# Designing a minibinder for a blue copper domain protein

The target is a blue (type 1) copper domain-containing protein.

Target sequence: MIRRRRFLTVTAASTVPLVAGCTGANNGGSGRDGATVEETSDVSMTGNQFQPRNIHVDAGTTVTWSNDDDFDHTVTSASENWDKDTNVSGEGQTTHTFENNGVYDVYCTIHGGSDLSGMSMKVGVGDATIESPLGGDSGGSGEDPY

Starting binder sequence: DEEIILFYYILYRILSLYKILKFMLKNGMKNEYARYIMIEIEKLYQYAKEKGFDKEFKPLMKIIEKDYLQ

Computed backbone of the complex, before any changes:
Amino acid sequence: MIRRRRFLTVTAASTVPLVAGCTGANNGGSGRDGATVEETSDVSMTGNQFQPRNIHVDAGTTVTWSNDDDFDHTVTSASENWDKDTNVSGEGQTTHTFENNGVYDVYCTIHGGSDLSGMSMKVGVGDATIESPLGGDSGGSGEDPY
Amino acid sequence: DEEIILFYYILYRILSLYKILKFMLKNGMKNEYARYIMIEIEKLYQYAKEKGFDKEFKPLMKIIEKDYLQ
Repeated sequence: MIRRRRFLTVTAASTVPLVAGCTGANNGGSGRDGATVEETSDVSMTGNQFQPRNIHVDAGTTVTWSNDDDFDHTVTSASENWDKDTNVSGEGQTTHTFENNGVYDVYCTIHGGSDLSGMSMKVGVGDATIESPLGGDSGGSGEDPY
Repeated sequence: DEEIILFYYILYRILSLYKILKFMLKNGMKNEYARYIMIEIEKLYQYAKEKGFDKEFKPLMKIIEKDYLQ
């Protein structure tokens, strides 16, 4: 019975805590080049796009969408784990507080589709990771109105 | 003059696109091409705003947006 105990190799994998001014580099998803997940709760709706297109927040965080275009957008759920459908006039705002872990899909019903074509974004909450960040490849996809 | 000609040029273009958009929406064709038409209407509105016609065109844009969201 005593022989089931294995030697633990003392490998102290210590992190390097030296840098006090850590860069806010975010590596939330390794989709395509240029696709990133930003740690922010502030999203701009401008040029018929969500900026940033992929964000991450802690559970309990209130996200704010601000419409910086001169015409309407919507902030509308594109996944079943939440329920929002809000029209946002130019210079207006809307908010949502994300209480639960998960990945939440968002689109504008005017300039995007619920399939995340066009004007769409992802919100990762808590321990959830955005596995496939949107907008990593802008070449020739059906996302542009062109 | 020139200001009046420009006003009616923008109005004609928006109304022509809106006519196409209404036909598409009536026939359940809220697709990528309807989206492209809406974006073109918005570009024309932006141009009208830059030329000082925001008050004149904003009510029309609200009507078009409302029809699109239905």

None of these binders has been made or assayed, so every structure and every effect on binding is a prediction.

## Helices 2 and 3 along the target's loops

Once E65->Q is in the sequence, affinity is predicted to be about unchanged. The glutamate, on binder helix 3, hydrogen bonds to the backbone of target D72 while sitting close to that residue's negative charge. Glutamine keeps the bond, removes the like charge and also touches target F71. Elsewhere, binder Y45 meets target F71 and binder Y36 leaves target P145. With no net gain, the starting design remains the parent sequence.

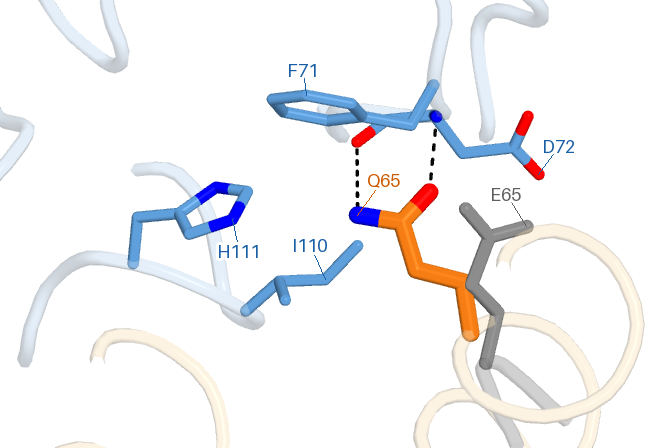
E65->Q, with the old side chain in gray, the new one in orange, and target F71, D72, I110 and H111 in blue. Throughout, dashed lines are the polar contacts of just the one model drawn; the discussion ignores those that don't recur across predictions.

The predicted grip of the R35->H variant on the target loosens. The arginine on helix 2 lies against target H111 and G112 and hydrogen bonds to S117. Histidine is shorter and mostly neutral, so it may fall short of the serine, but the variant cannot be placed reliably enough to check. R35 stays.

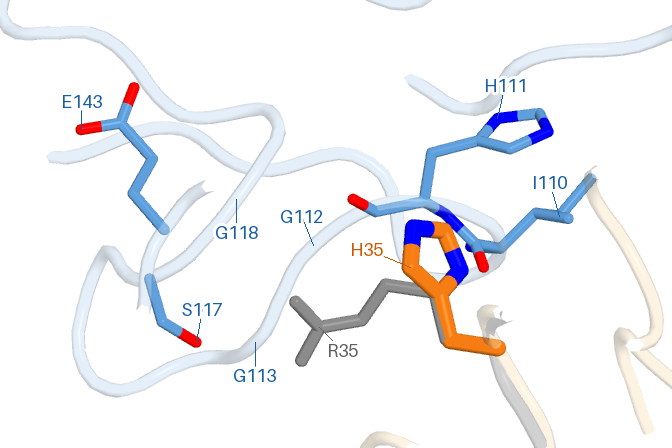
R35->H, with the variant laid onto the earlier design's pose near target H111, G112 and S117.

After Q46->V, the computed affinity for the target is higher. The glutamine on helix 2 only grazes target D70 and F71, whereas valine rests against the F71 ring. A compact nonpolar group is plausibly a better neighbor for phenylalanine than a flexible amide that prefers water. This variant becomes the parent sequence.

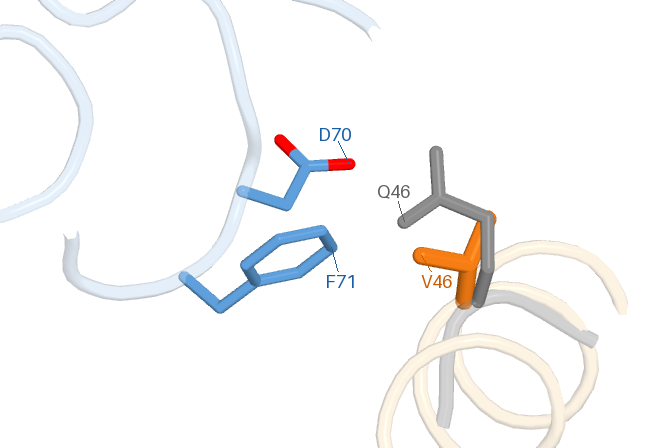
Q46->V beside target D70 and F71, with the old binder laid onto the new pose.

With K43->E/L69->I in the sequence, affinity is expected to be far lower. In the parent sequence, K43 on helix 2 has no lasting partner, and L69 on helix 3 leans on target I110. The variant has no dependable pose, so we cannot separate the charge reversal from the altered branching. Neither change is kept.

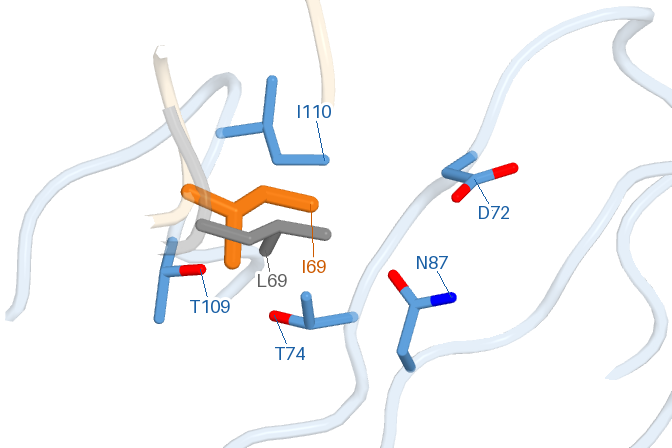
L69->I, shown with target T74, N87, T109 and I110.

The modelled grip of the D54->Q/E65->Q variant tightens. On helix 3, D54 has no stable contact, but Q54 hydrogen bonds to target D70, and Q65 again touches target F71 while holding the D72 backbone. The binder shifts: its Y45 gains a hydrogen bond to target D70, its M38 and V46 lose their packing on target I110 and F71, and its K62 loses a salt bridge to target D72. Shedding negative charge probably suits this acidic loop. Since E65->Q alone was neutral in an earlier background, the gain may come from Q54 or from the pair, and both carry forward.

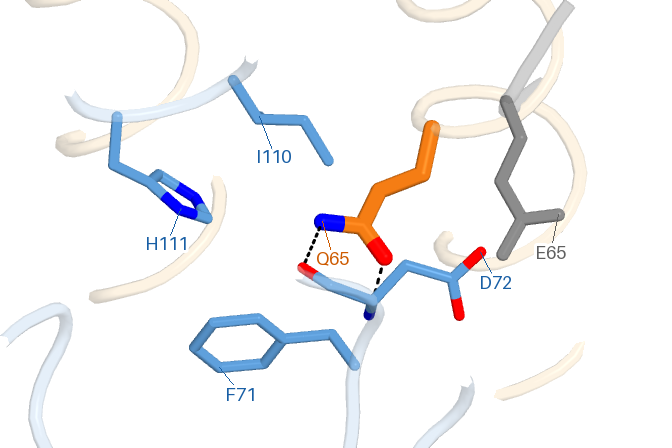
E65->Q, shown with target F71, D72, I110 and H111.

After E42->Y, predicted affinity is far lower. The glutamate on helix 2 hydrogen bonds to target N48 and H111 and lies against F71 and H111, tying separate loops together. Tyrosine may be too bulky for that junction and unable to reproduce the bonds, though there is no trustworthy pose to show it. E42 stays.

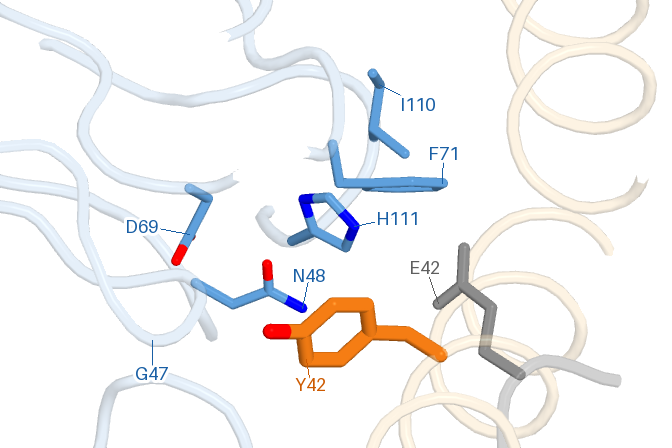
E42->Y among target N48, F71, I110 and H111.

Once Q65->M is in place, affinity is expected to fall sharply. Methionine has roughly glutamine's reach, but lacks the amide that can bond to the backbone of target D72. Its placement is uncertain, so I can only infer that filling the space beside target F71 is not enough. The parent sequence keeps Q65.

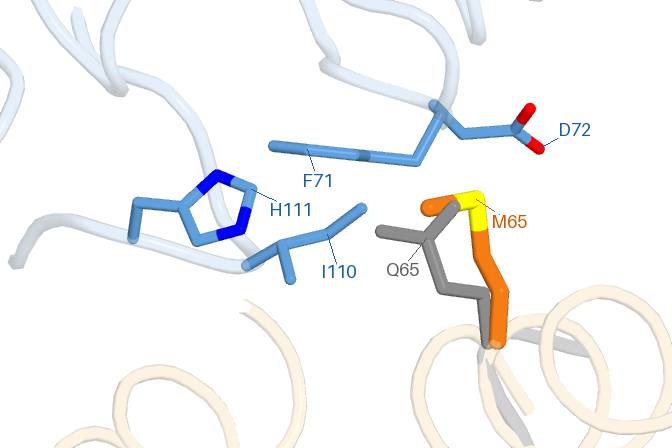
Q65->M, with the variant laid onto the earlier design's pose beside target F71 and D72.

The computed grip of the M61->L variant tightens. The methionine on helix 3 makes no persistent contact, while leucine, in a shifted pose, settles against target F71. Its branched, less flexible side chain may cover the ring at a smaller cost in lost motion. L61 joins the parent sequence.

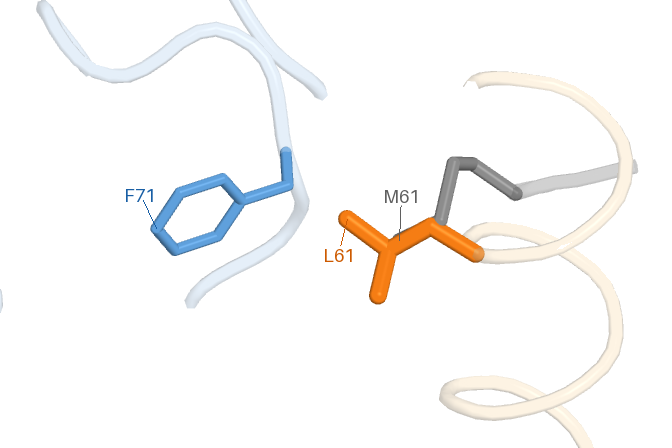
M61->L next to target F71.

After L61->F/L69->Q, modelled affinity is much lower. These binder leucines make nonpolar contacts with target F71 and I110, respectively. Phenylalanine could crowd the first site, and glutamine could be too polar for the second, but no clear binding pose emerges to distinguish these explanations. Both leucines stay.

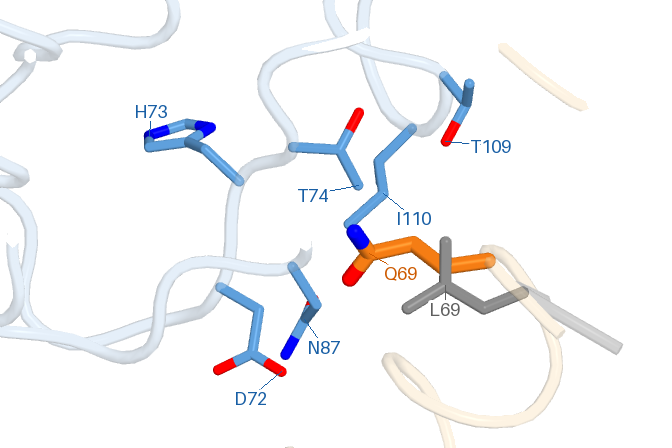
L69->Q, with the variant laid onto the earlier design's pose near target T74, N87 and I110.

## Around target H111, D72 and the C-terminal tail

With R35->Y/G52->A in the sequence, affinity is predicted to be far lower. R35 in the parent sequence hydrogen bonds to target S117 and the G112 backbone. Tyrosine gives up those bonds, touching target H111 and the tail residues D144, P145 and Y146. The binder moves, adding a salt bridge from its K58 to target D70, apparently too little compensation. Binder loop position 52 has no regular contact either way, but replacing a glycine could strain the turn, so either change may contribute. Both are dropped.

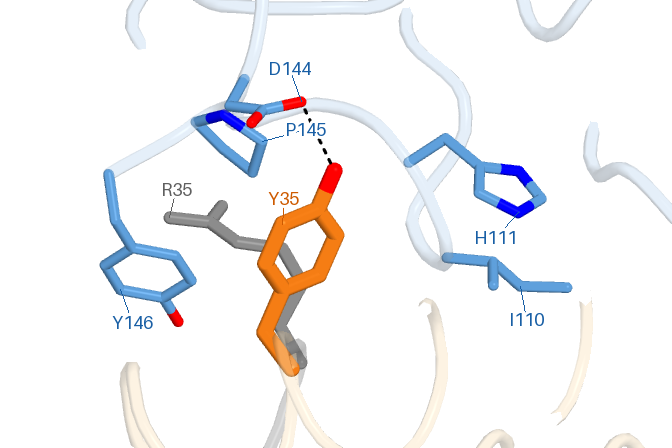
R35->Y with target H111, D144, P145 and Y146, the old binder laid onto the new pose.

The predicted grip of the D1->G/Q65->L variant loosens greatly. Binder position 1 stays out of the interface, while L65 touches target D72 and I110 without the backbone hydrogen bond. As the pose shifts, binder Y68 gains a bond to the target I110 backbone, but binder R35, E42 and Y45 lose theirs to target G112, N48 and D70, respectively. Although D1->G complicates the reading, this echoes the methionine result and suggests that position 65 needs a polar tip. Neither change is retained.

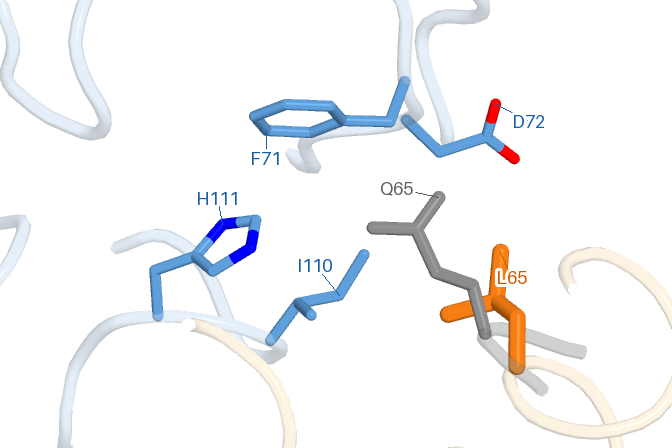
Q65->L among target F71, D72, I110 and H111.

After M38->Y/E50->K, computed affinity is far lower. On helix 2, tyrosine presses against target I110, which methionine merely brushes, and position 50 has no steady partner with either charge. In the altered pose, binder R35 leaves target H111 and G112 and bonds to the I110 backbone instead. The larger ring may gain its contact at the arginine's expense, though the charge reversal could also matter. The parent sequence stands.

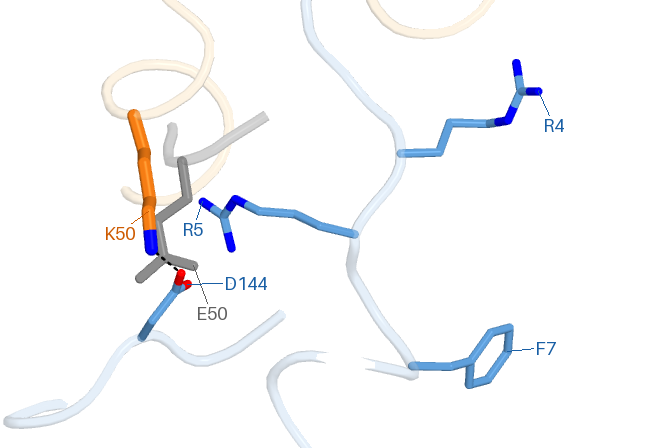
E50->K, shown with target R4, R5, F7 and D144.

Once R35->I/Q54->N is introduced, affinity is expected to be lower. Isoleucine still lies against target H111 and G112, but cannot make arginine's hydrogen bonds. Asparagine, a methylene shorter than glutamine, no longer engages target D70, although binder K58 forms a salt bridge there as the pose shifts. Either loss could explain the decline, and the variant is set aside.

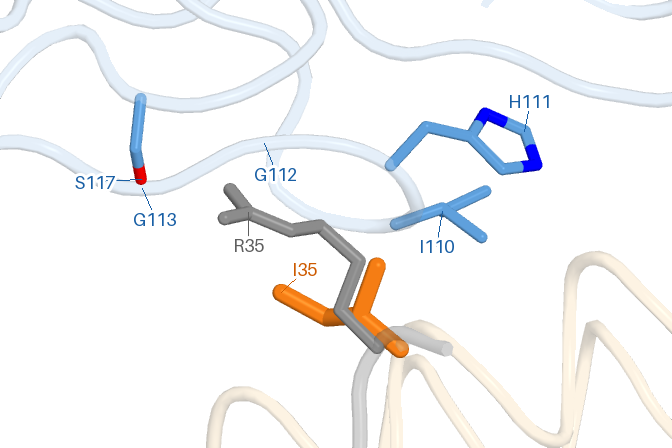
R35->I near target H111, G112 and S117.

The modelled grip of the K43->Y/Q65->S variant loosens sharply. Y43 reaches target Y146, where lysine had no partner, but S65 hardly reaches target D72 and loses the backbone bond and the F71 contact. The binder moves, and its R35 and E42 lose their bonds to target G112 and N48. Serine is polar but probably too short, though its effect is not isolated here. Neither change carries forward.

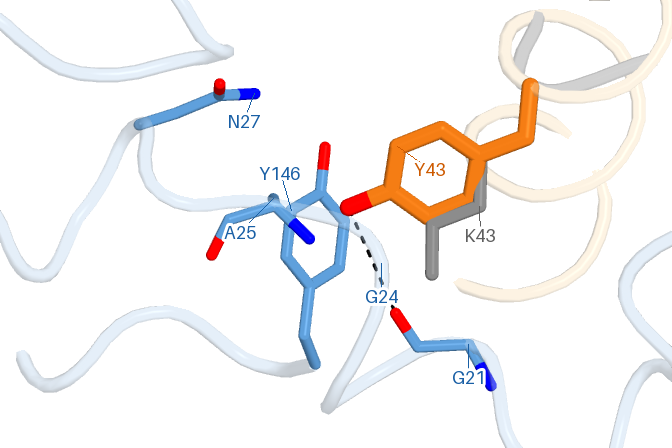
K43->Y with target A25, N27 and Y146, the old binder laid onto the new pose.

After E42->N/V46->F, predicted affinity is much lower. N42 preserves the contacts with target F71 and H111, including the histidine hydrogen bond, but loses the bond to target N48. F46 finds no stable contact where valine skimmed target F71, and the shifted pose costs binder R35 its bond to target G112. Lost reach or charge at 42 and added bulk at 46 are all plausible causes. The parent sequence is retained.

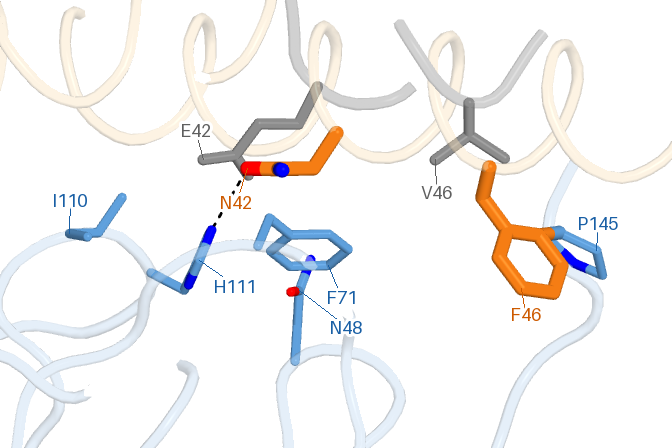
E42->N/V46->F, shown with target N48, F71 and H111.

## The end of helix 3 and the start of helix 2

With L69->I alone in the sequence, affinity is predicted to be about the same. Both isomers rest against target I110, and the pose adjusts to let binder K62 hydrogen bond to target S89. This tolerance points toward K43->E, or the combination, as the trouble in K43->E/L69->I, although the parent sequence has changed since. L69 stays.

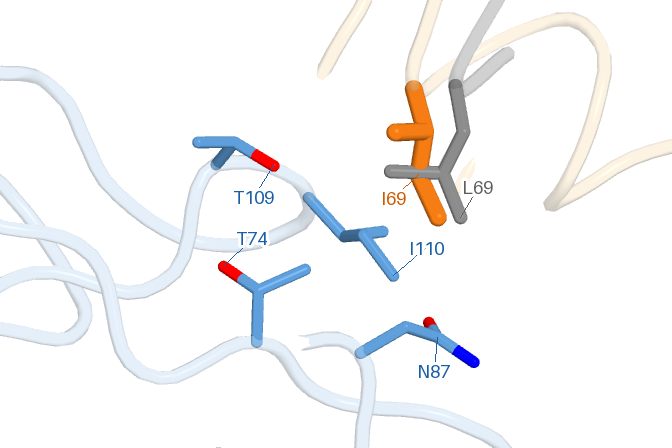
L69->I beside target T74, N87, T109 and I110.

The computed grip of the Y36->A variant neither tightens nor loosens appreciably. The pose shifts, but neither side chain at this helix 2 position holds a contact with the target, which probably explains why the ring is dispensable. The change is not adopted.

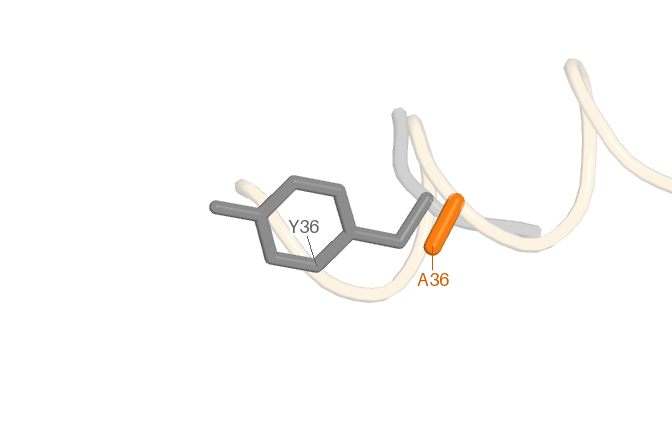
Y36->A, with no target residue close enough to be drawn.

## The interface as a whole

The best design carries Q46->V/D54->Q/M61->L/E65->Q. It is predicted to bind far better than the starting design, with a well-defined interface.

Final binder sequence: DEEIILFYYILYRILSLYKILKFMLKNGMKNEYARYIMIEIEKLYVYAKEKGFQKEFKPLLKIIQKDYLQ

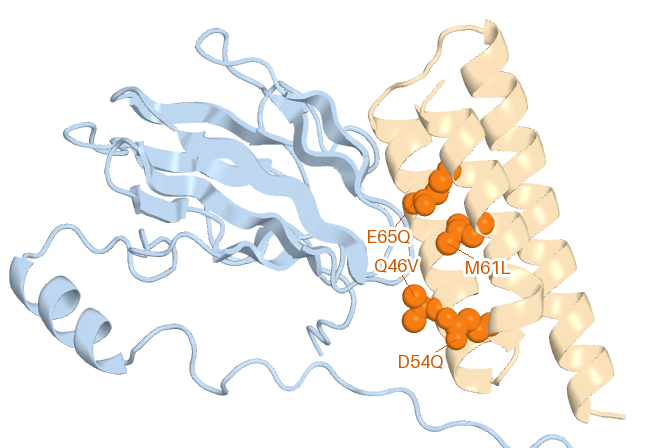
The final complex, with the target in pale blue, the binder in pale orange and the side chains that differ from the start as orange spheres.

The predictions favor long polar side chains around target H111. Binder R35 bonds to target G112 and S117, binder E42 links target N48 to H111, and every variant replacing either fares worse. At the acidic loop, they favor neutral or positive hydrogen bond donors: binder Y45, K49 and Q54 for target D70, and binder Q65 for the target D72 backbone. Glutamate also makes that backbone bond, whereas variants with methionine, leucine or serine at 65 do much worse.

Near target F71, the predictions favor modest aliphatic side chains, namely binder L61 and V46, although the valine ends up only grazing the ring. Target I110 is covered by binder Y68 and L69, with isoleucine tolerated at 69.

The things to avoid appear to be shortening the polar anchors, making them nonpolar, and adding aromatic bulk around them, although much of that evidence comes from paired changes. New contacts with the target's tail never make up for such disruption in these variants. The predictions favor a binder that keeps its hydrogen bonds to the target's loops and fits compact nonpolar side chains around them.